# Shaping a nanobody against topoisomerase II

The target is a protein annotated as topoisomerase II, and its sequence may represent a single domain.

Target sequence: MRILMPLVVLMSLLTNPARASDDGSAAQSVIRAQEQALARDDGPTAYAQAAPEIQALFPTVDVFMAMVRSGYPPIYRHRSFEFGPSQAADGTIAQRVHIVDAEGEAWEALYTLRTLPDGSLKITGCSLLKAGQSV

The site spans a helical surface, neighbouring loops and a stretch of β-strand, offering both hydrophobic side chains and exposed backbone. The binder is a 121-residue nanobody, whose framework supports three variable loops, CDR1 to CDR3.

Starting design: QVQLVESGGGVVQPGRSLRLSCAASGFTLSDFLAGWYRQAPGKQRELVAQINDDIDNINYADSVKGRFTISRDNSKNTMYLQMNSLKPEDTAVYYCAKFSSDGVEDNRFYWGQGTQVTVSS

This is the structural model for those sequences.
């Protein structure tokens, strides 16, 4: 009588998780979701796009929204919001955005994002610089 | 150059009060989101109180609401934290901070040096 009990080796569940092969389009989707949430004063949705380290510095939706309104007026309200180039390296994405604010001034934002262990992509920061203007 | 200098820390008994000051130089404090953070040994730095360019937009951590008051004197370019009814769990290094969105690289937060507050009997 032969024992027909195959040893099932399921120990390889950790060897190749499907990585999101996302690049600028995934980053743009996250940034657009936050931009649209800010436009409608949907604090919870805007806050959800921020990475845990940002949420730790701004530990409530109200604190986060106050920071955006005070520190990022061109992102909070603008006439245009157009994606520029993106760069990806080592699980981090840098995404540029060209902004014309409510007063018609031009800005450049640099968003940084990372993929969390659960596979979601979150915003880790945003630098906002006034674009050069001719004198 | 941008500077934030905290003062007013010390050792006090529970139930007593302290007032922290944050003197700013190199920028106009009222033009920026500013606040007080604290860090107890072995813990992450946590928000205590936040004040923006509109004094009516003040936020506090739940653990300090009703006991602590943030304020700003624009004529002195100084931010304050009035800490009443101090508890041992308020023991920490207290930092003032300025948040800035204008970035050359990683300069989104500017921190002071910190001032120690110790609440023990």

Every structure and outcome here comes from computer prediction, with nothing measured in a lab. Each variant is compared with the parent, meaning the best design so far. Residues are numbered sequentially along each chain, not by an antibody scheme.

## The CDR3 and CDR1 loops

What happens when F99A, S101G and R108F are made together in CDR3? The variant is predicted to bind worse. In the parent, Phe99 rests against the target's Phe58, Met67 and Tyr72, Ser101 hydrogen-bonds to the target backbone at Gly71 and Leu128, and Arg108 only skims the surface. The variant has no reliable bound arrangement. Losing an aromatic ring and a hydroxyl could explain that, but no single replacement can be blamed.

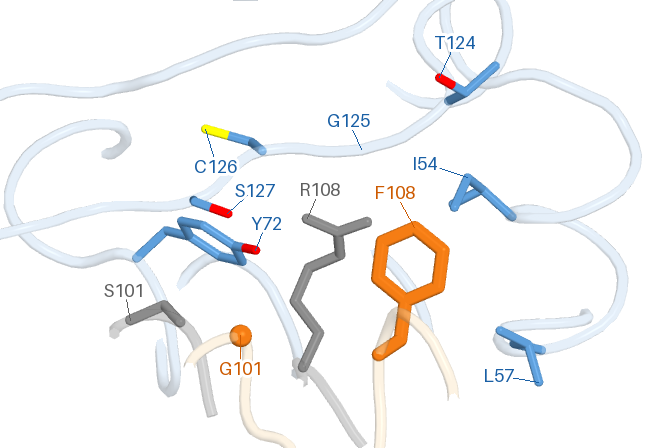
R108F and S101G are overlaid on the parent's pose, with old side chains gray, new ones orange and target residues, including Leu57, Tyr72 and Cys126, blue. Each close-up shows one of several predicted models, with close polar atoms joined by dashes; the text goes by what most predictions agree on, which may be fewer bonds.

How does F32L, in CDR1, fare? It is predicted to be damaging. The binder's Phe32 only grazes the target's Ser70, yet with leucine the nanobody cannot be placed with confidence. So faint a contact does not explain the result.

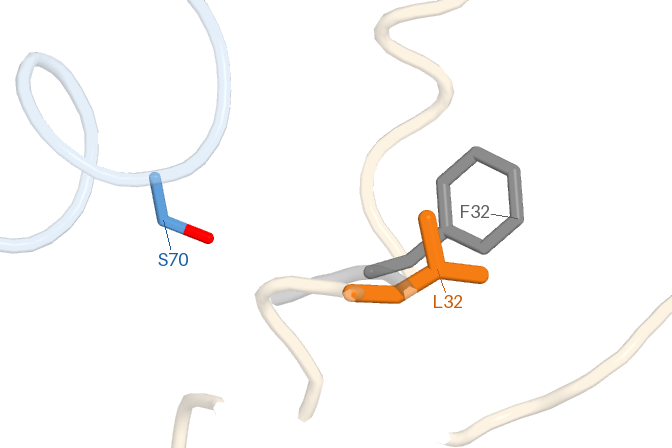
F32L is overlaid on the parent's pose beside the target's Ser70.

What about D102Y, which trades a CDR3 acid for an aromatic ring? Predicted binding is worse. The binder's Asp102 lies at the fringe of the target's Leu128 and Leu129, and the tyrosine variant has no dependable pose. The contacts leave the cause open, but nearby leucines evidently do not guarantee a home for a ring.

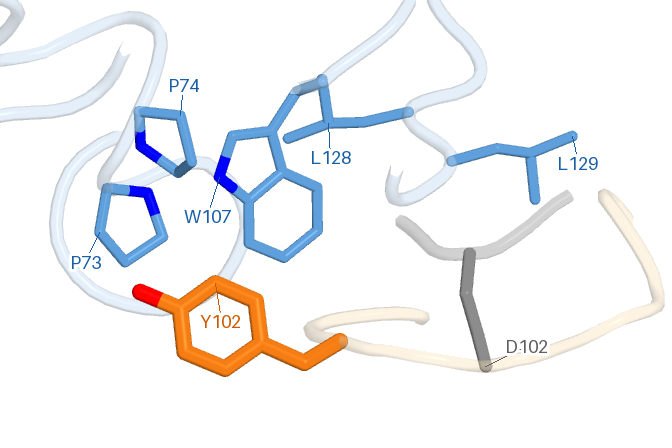
D102Y is laid onto the parent's pose near the target's Trp107, Leu128 and Leu129.

## Glutamine at the helix and the strand

Does shortening a CDR2 side chain with Q50S matter? This variant is predicted to bind worse. The parent's Gln50 lies against Val63 on a target helix, while the variant's placement is uncertain. Serine is also polar, but probably too short to cover the same surface.

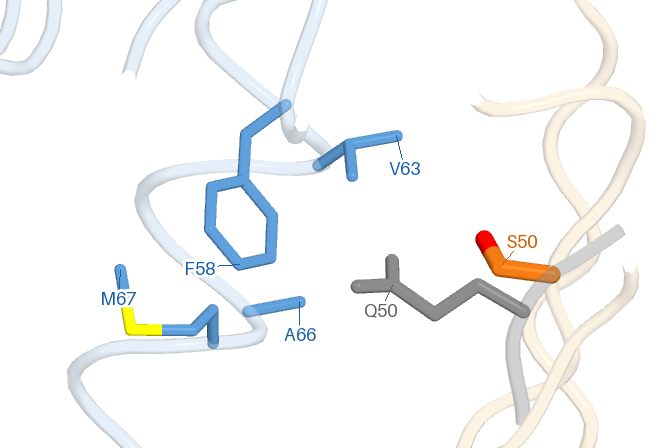
Q50S is shown with the target's Phe58, Val63, Ala66 and Met67.

And R108Q, in CDR3? It is predicted to bind far better, and this variant becomes the parent. Arginine merely brushes the target's Tyr72 and the strand from Gly125 to Ser127. Glutamine hydrogen-bonds to that tyrosine and to the backbone of the target's Cys126. Its shorter, neutral amide can both donate and accept hydrogen bonds, whereas arginine's side chain only donates, which may be why it suits this spot.

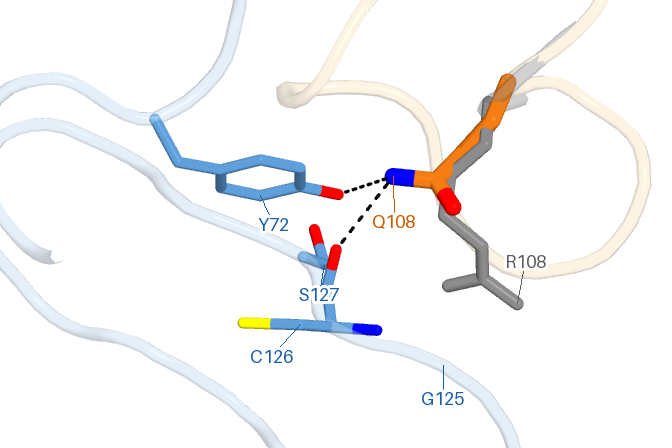
R108Q is shown with the target's Tyr72, Gly125, Cys126 and Ser127.

## CDR3 at the target's aromatic patch

What does F99M do in CDR3? The replacement is predicted to be highly damaging. The binder's Phe99 nestles against the target's Phe58, Met67 and Tyr72, and no convincing complex emerges with methionine. Hydrophobicity alone seems insufficient, perhaps because a flexible chain cannot reproduce the broad, rigid face of a ring.

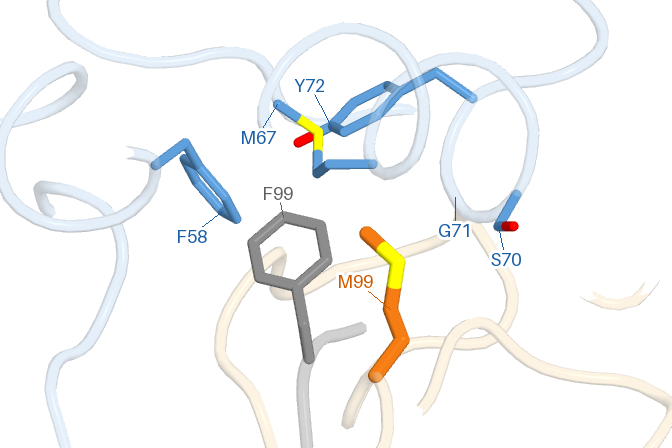
F99M appears among the target's Phe58, Met67 and Tyr72.

How does F99N compare with the parent? It is predicted to bind far worse. The ring that meets the target's Phe58, Met67 and Tyr72 gives way to a small polar amide, and the pose becomes unreliable. Together with methionine, this suggests that the position needs phenylalanine's shape as well as its nonpolar character.

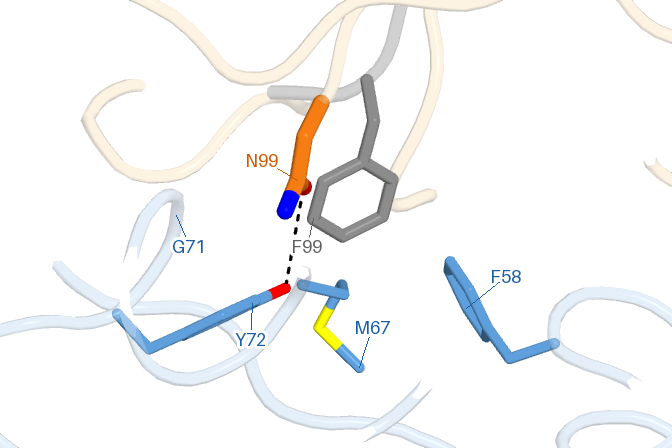
F99N appears with the target's Phe58, Met67, Gly71 and Tyr72.

What if N59S in CDR2 is combined with S101M and F109V in CDR3? Predicted binding is much worse. In the parent, Asn59 touches the target's Val63, Ser101 bonds to the target backbone, and Phe109 covers the target's Leu57 and Phe58. The variant cannot be positioned reliably. Reduced packing or crowding at binder position 101 could be responsible, but the effects cannot be separated.

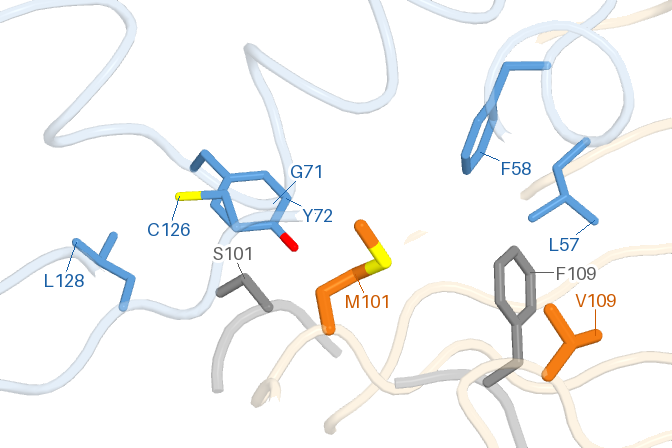
S101M and F109V are shown with target residues including Leu57, Phe58, Tyr72 and Leu128.

What is the effect of S101W alone? It is predicted to be severely damaging. The binder's Ser101 fits against the target's Gly71 and Tyr72, offering its hydroxyl to that glycine's backbone while its own backbone pairs with the target's Leu128. Tryptophan yields no trustworthy pose, plausibly because it lacks the hydroxyl and is too bulky for such a close approach.

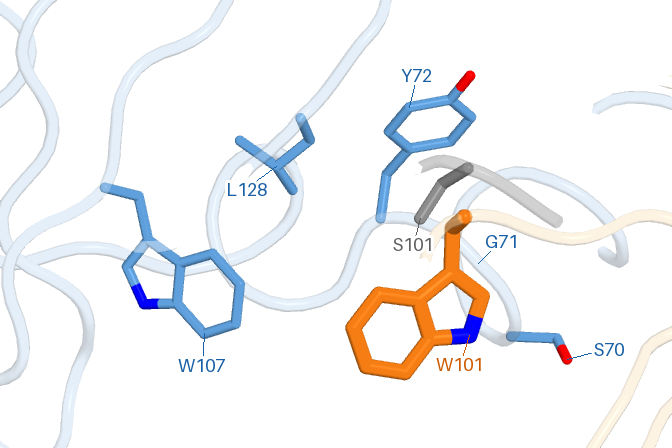
S101W is overlaid on the parent's pose near the target's Gly71, Tyr72, Trp107 and Leu128.

## Along the helical surface

Back in CDR2, how does Q50V perform? The variant is predicted to bind far worse. In the current parent, Gln50 both leans on the target's Val63 and hydrogen-bonds to its backbone. A valine side chain cannot make that bond, and the variant's placement is doubtful. With serine also unfavorable, the position appears to need reach combined with a polar tip.

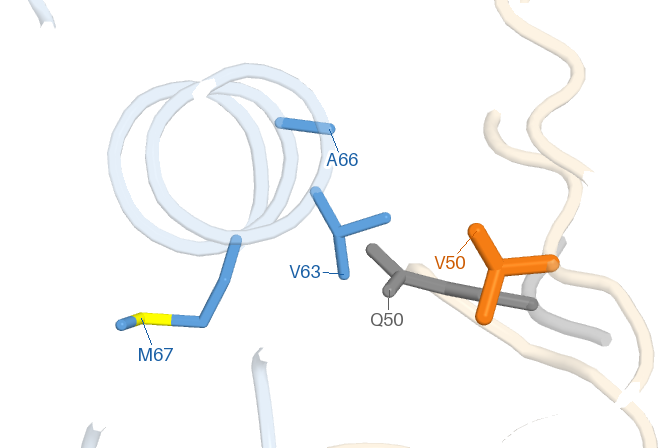
Q50V is shown beside the target's Val63, Ala66 and Met67.

What follows from F109D, near the end of CDR3? A large loss of binding is predicted. The parent's Phe109 sits against the target's Leu57 and Phe58, while the aspartate variant finds no well-defined pose. Burying a charge against those nonpolar side chains would probably be costly, on top of losing the ring.

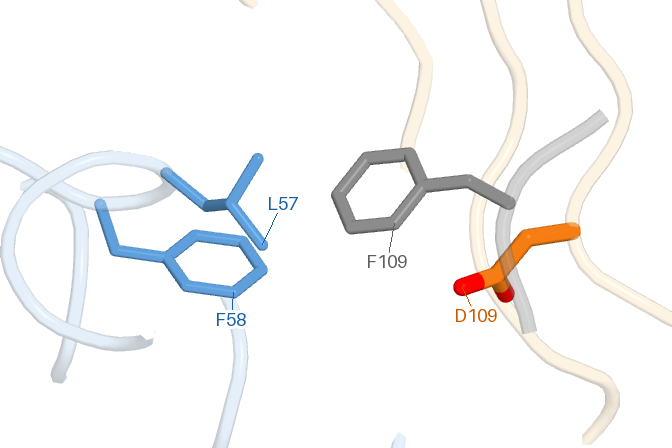
F109D is laid onto the parent's pose next to the target's Leu57 and Phe58.

Does N57V, in CDR2, make a difference? It is predicted to be tolerated, with essentially no change, and is not carried forward. Asparagine and valine alike make only glancing contact with the target's Ala66. The binder's Leu33 picks up contact with the target's Ser70, without evident benefit.

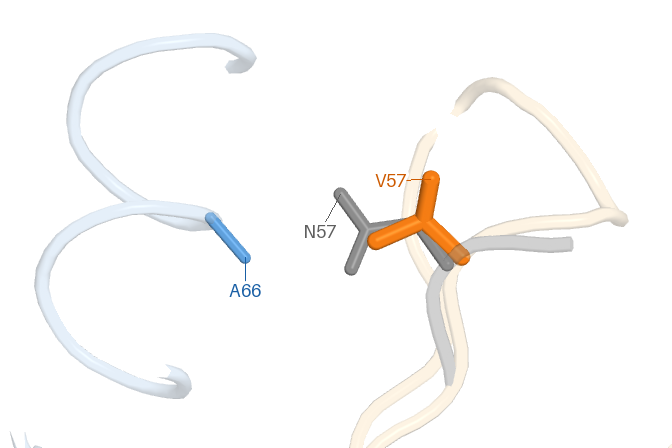
N57V is shown near the target's Ala66.

## The strand edge and the surrounding loops

What comes of A34M in CDR1 together with G103Y and V104Y in CDR3? The combination is predicted to be advantageous, and all three replacements pass into the new parent. Beforehand, the binder's Gly103 makes a backbone hydrogen bond to the target's Ser127, which the binder's Val104 scarcely reaches. Afterwards, Tyr103 lies against the target's Leu110, Ser127 and Leu129 and pairs backbone to backbone with its Leu128, while Tyr104 meets the target's Leu129 and Ser134.

Binder position 34 has no persistent target contact before or after, and the binder's Ser101 loses its packing against the target's Gly71. Broader coverage of the strand by the tyrosines is a plausible explanation for the gain, though no variant isolates any of the three replacements.

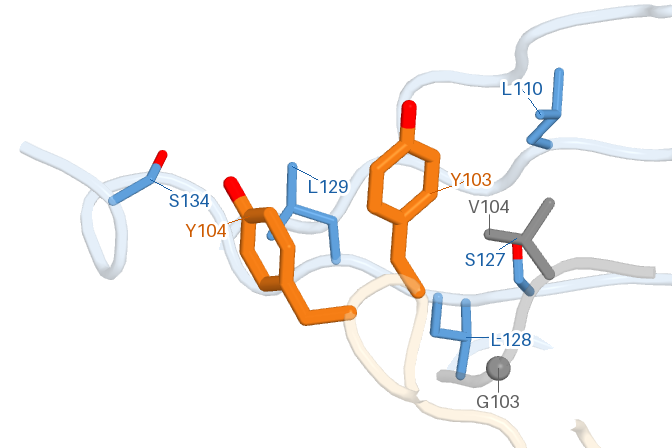
G103Y and V104Y are shown with the target's Leu110, Ser127, Leu128, Leu129 and Ser134, with the old binder laid onto the new pose.

What about removing a CDR2 side chain with I55G? This variant is predicted to bind better and takes over as the parent. Neither isoleucine nor glycine makes lasting contact with the target, so the contacts offer no explanation. Glycine's backbone freedom might help the loop turn more comfortably.

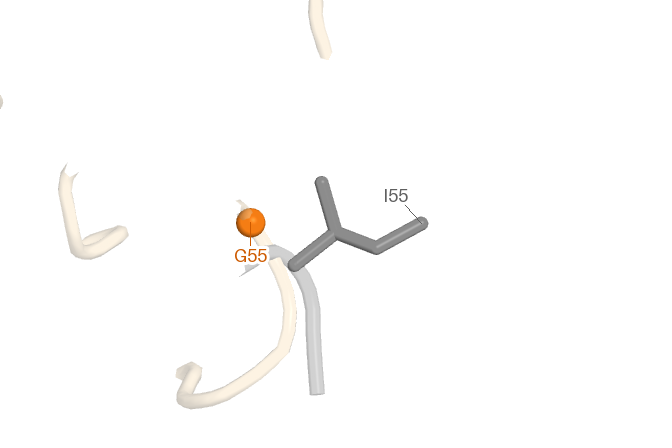
I55G is shown with no target residue close enough to draw.

How does S101L, in CDR3, turn out? It is predicted to bind far worse. Leucine presses against the target's Gly71, Tyr72 and Leu128, but serine's hydrogen bonds disappear and the pose shifts. The disruption spreads along the binder's loop: Tyr103 loses its backbone pairing with the target's Leu128, Tyr104 leaves the target's Leu129, and Gln108 loses its bond to the target's Cys126. As with tryptophan, extra bulk seems to keep CDR3 from seating properly.

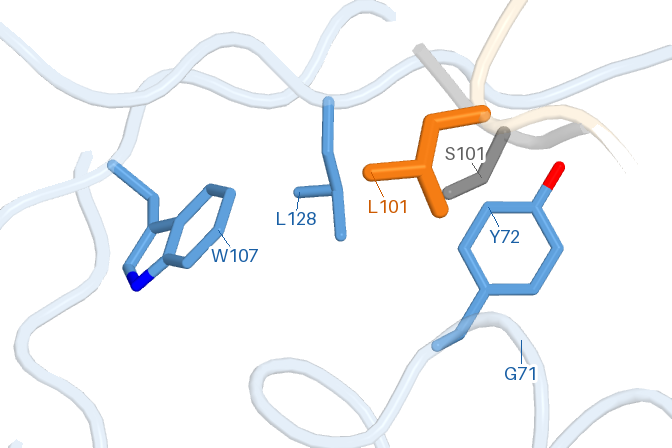
S101L is shown among the target's Gly71, Tyr72, Trp107 and Leu128.

## The whole interface

The best design carries A34M, I55G, G103Y, V104Y and R108Q, and is predicted to bind far better than the starting design.

Final sequence: QVQLVESGGGVVQPGRSLRLSCAASGFTLSDFLMGWYRQAPGKQRELVAQINDDGDNINYADSVKGRFTISRDNSKNTMYLQMNSLKPEDTAVYYCAKFSSDYYEDNQFYWGQGTQVTVSS

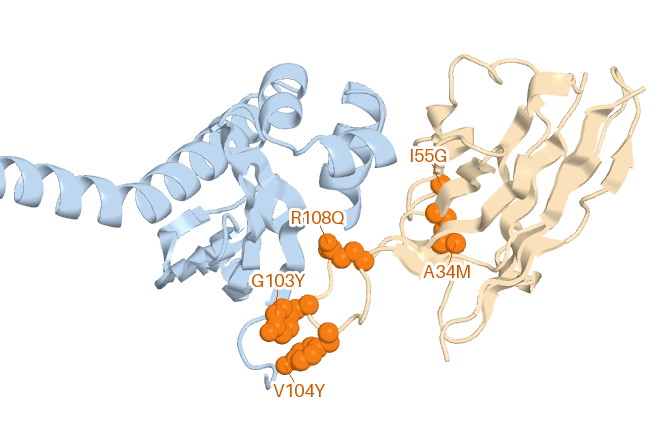
The final complex has the target in pale blue and the binder in pale orange, with side chains that differ from the start as orange spheres.

On the helical surface, the predictions favor aromatic packing, with the binder's Phe99 and Phe109 covering the target's Leu57, Phe58, Met67 and Tyr72. The binder's Gln50 supplies a long, polar side chain that reaches the backbone of the target's Val63. The nanobody's Leu33, Asp53 and Asn59 and its framework residues Tyr37, Leu47 and Trp111 add modelled contacts, although none is varied alone.

Toward the strand, the predictions favor hydrogen bonds to the target backbone, made by a small serine at binder position 101 and a neutral glutamine at 108. Tyrosines at 103 and 104 are favored as a set with methionine at 34, and glycine is preferred at 55, away from the contact surface.

They argue against bulk at binder position 101, short side chains at 50, and giving up the rings at 99 or 109. They also favor keeping the binder's Phe32 and Asp102, since even a residue that hardly meets the target can be costly to replace.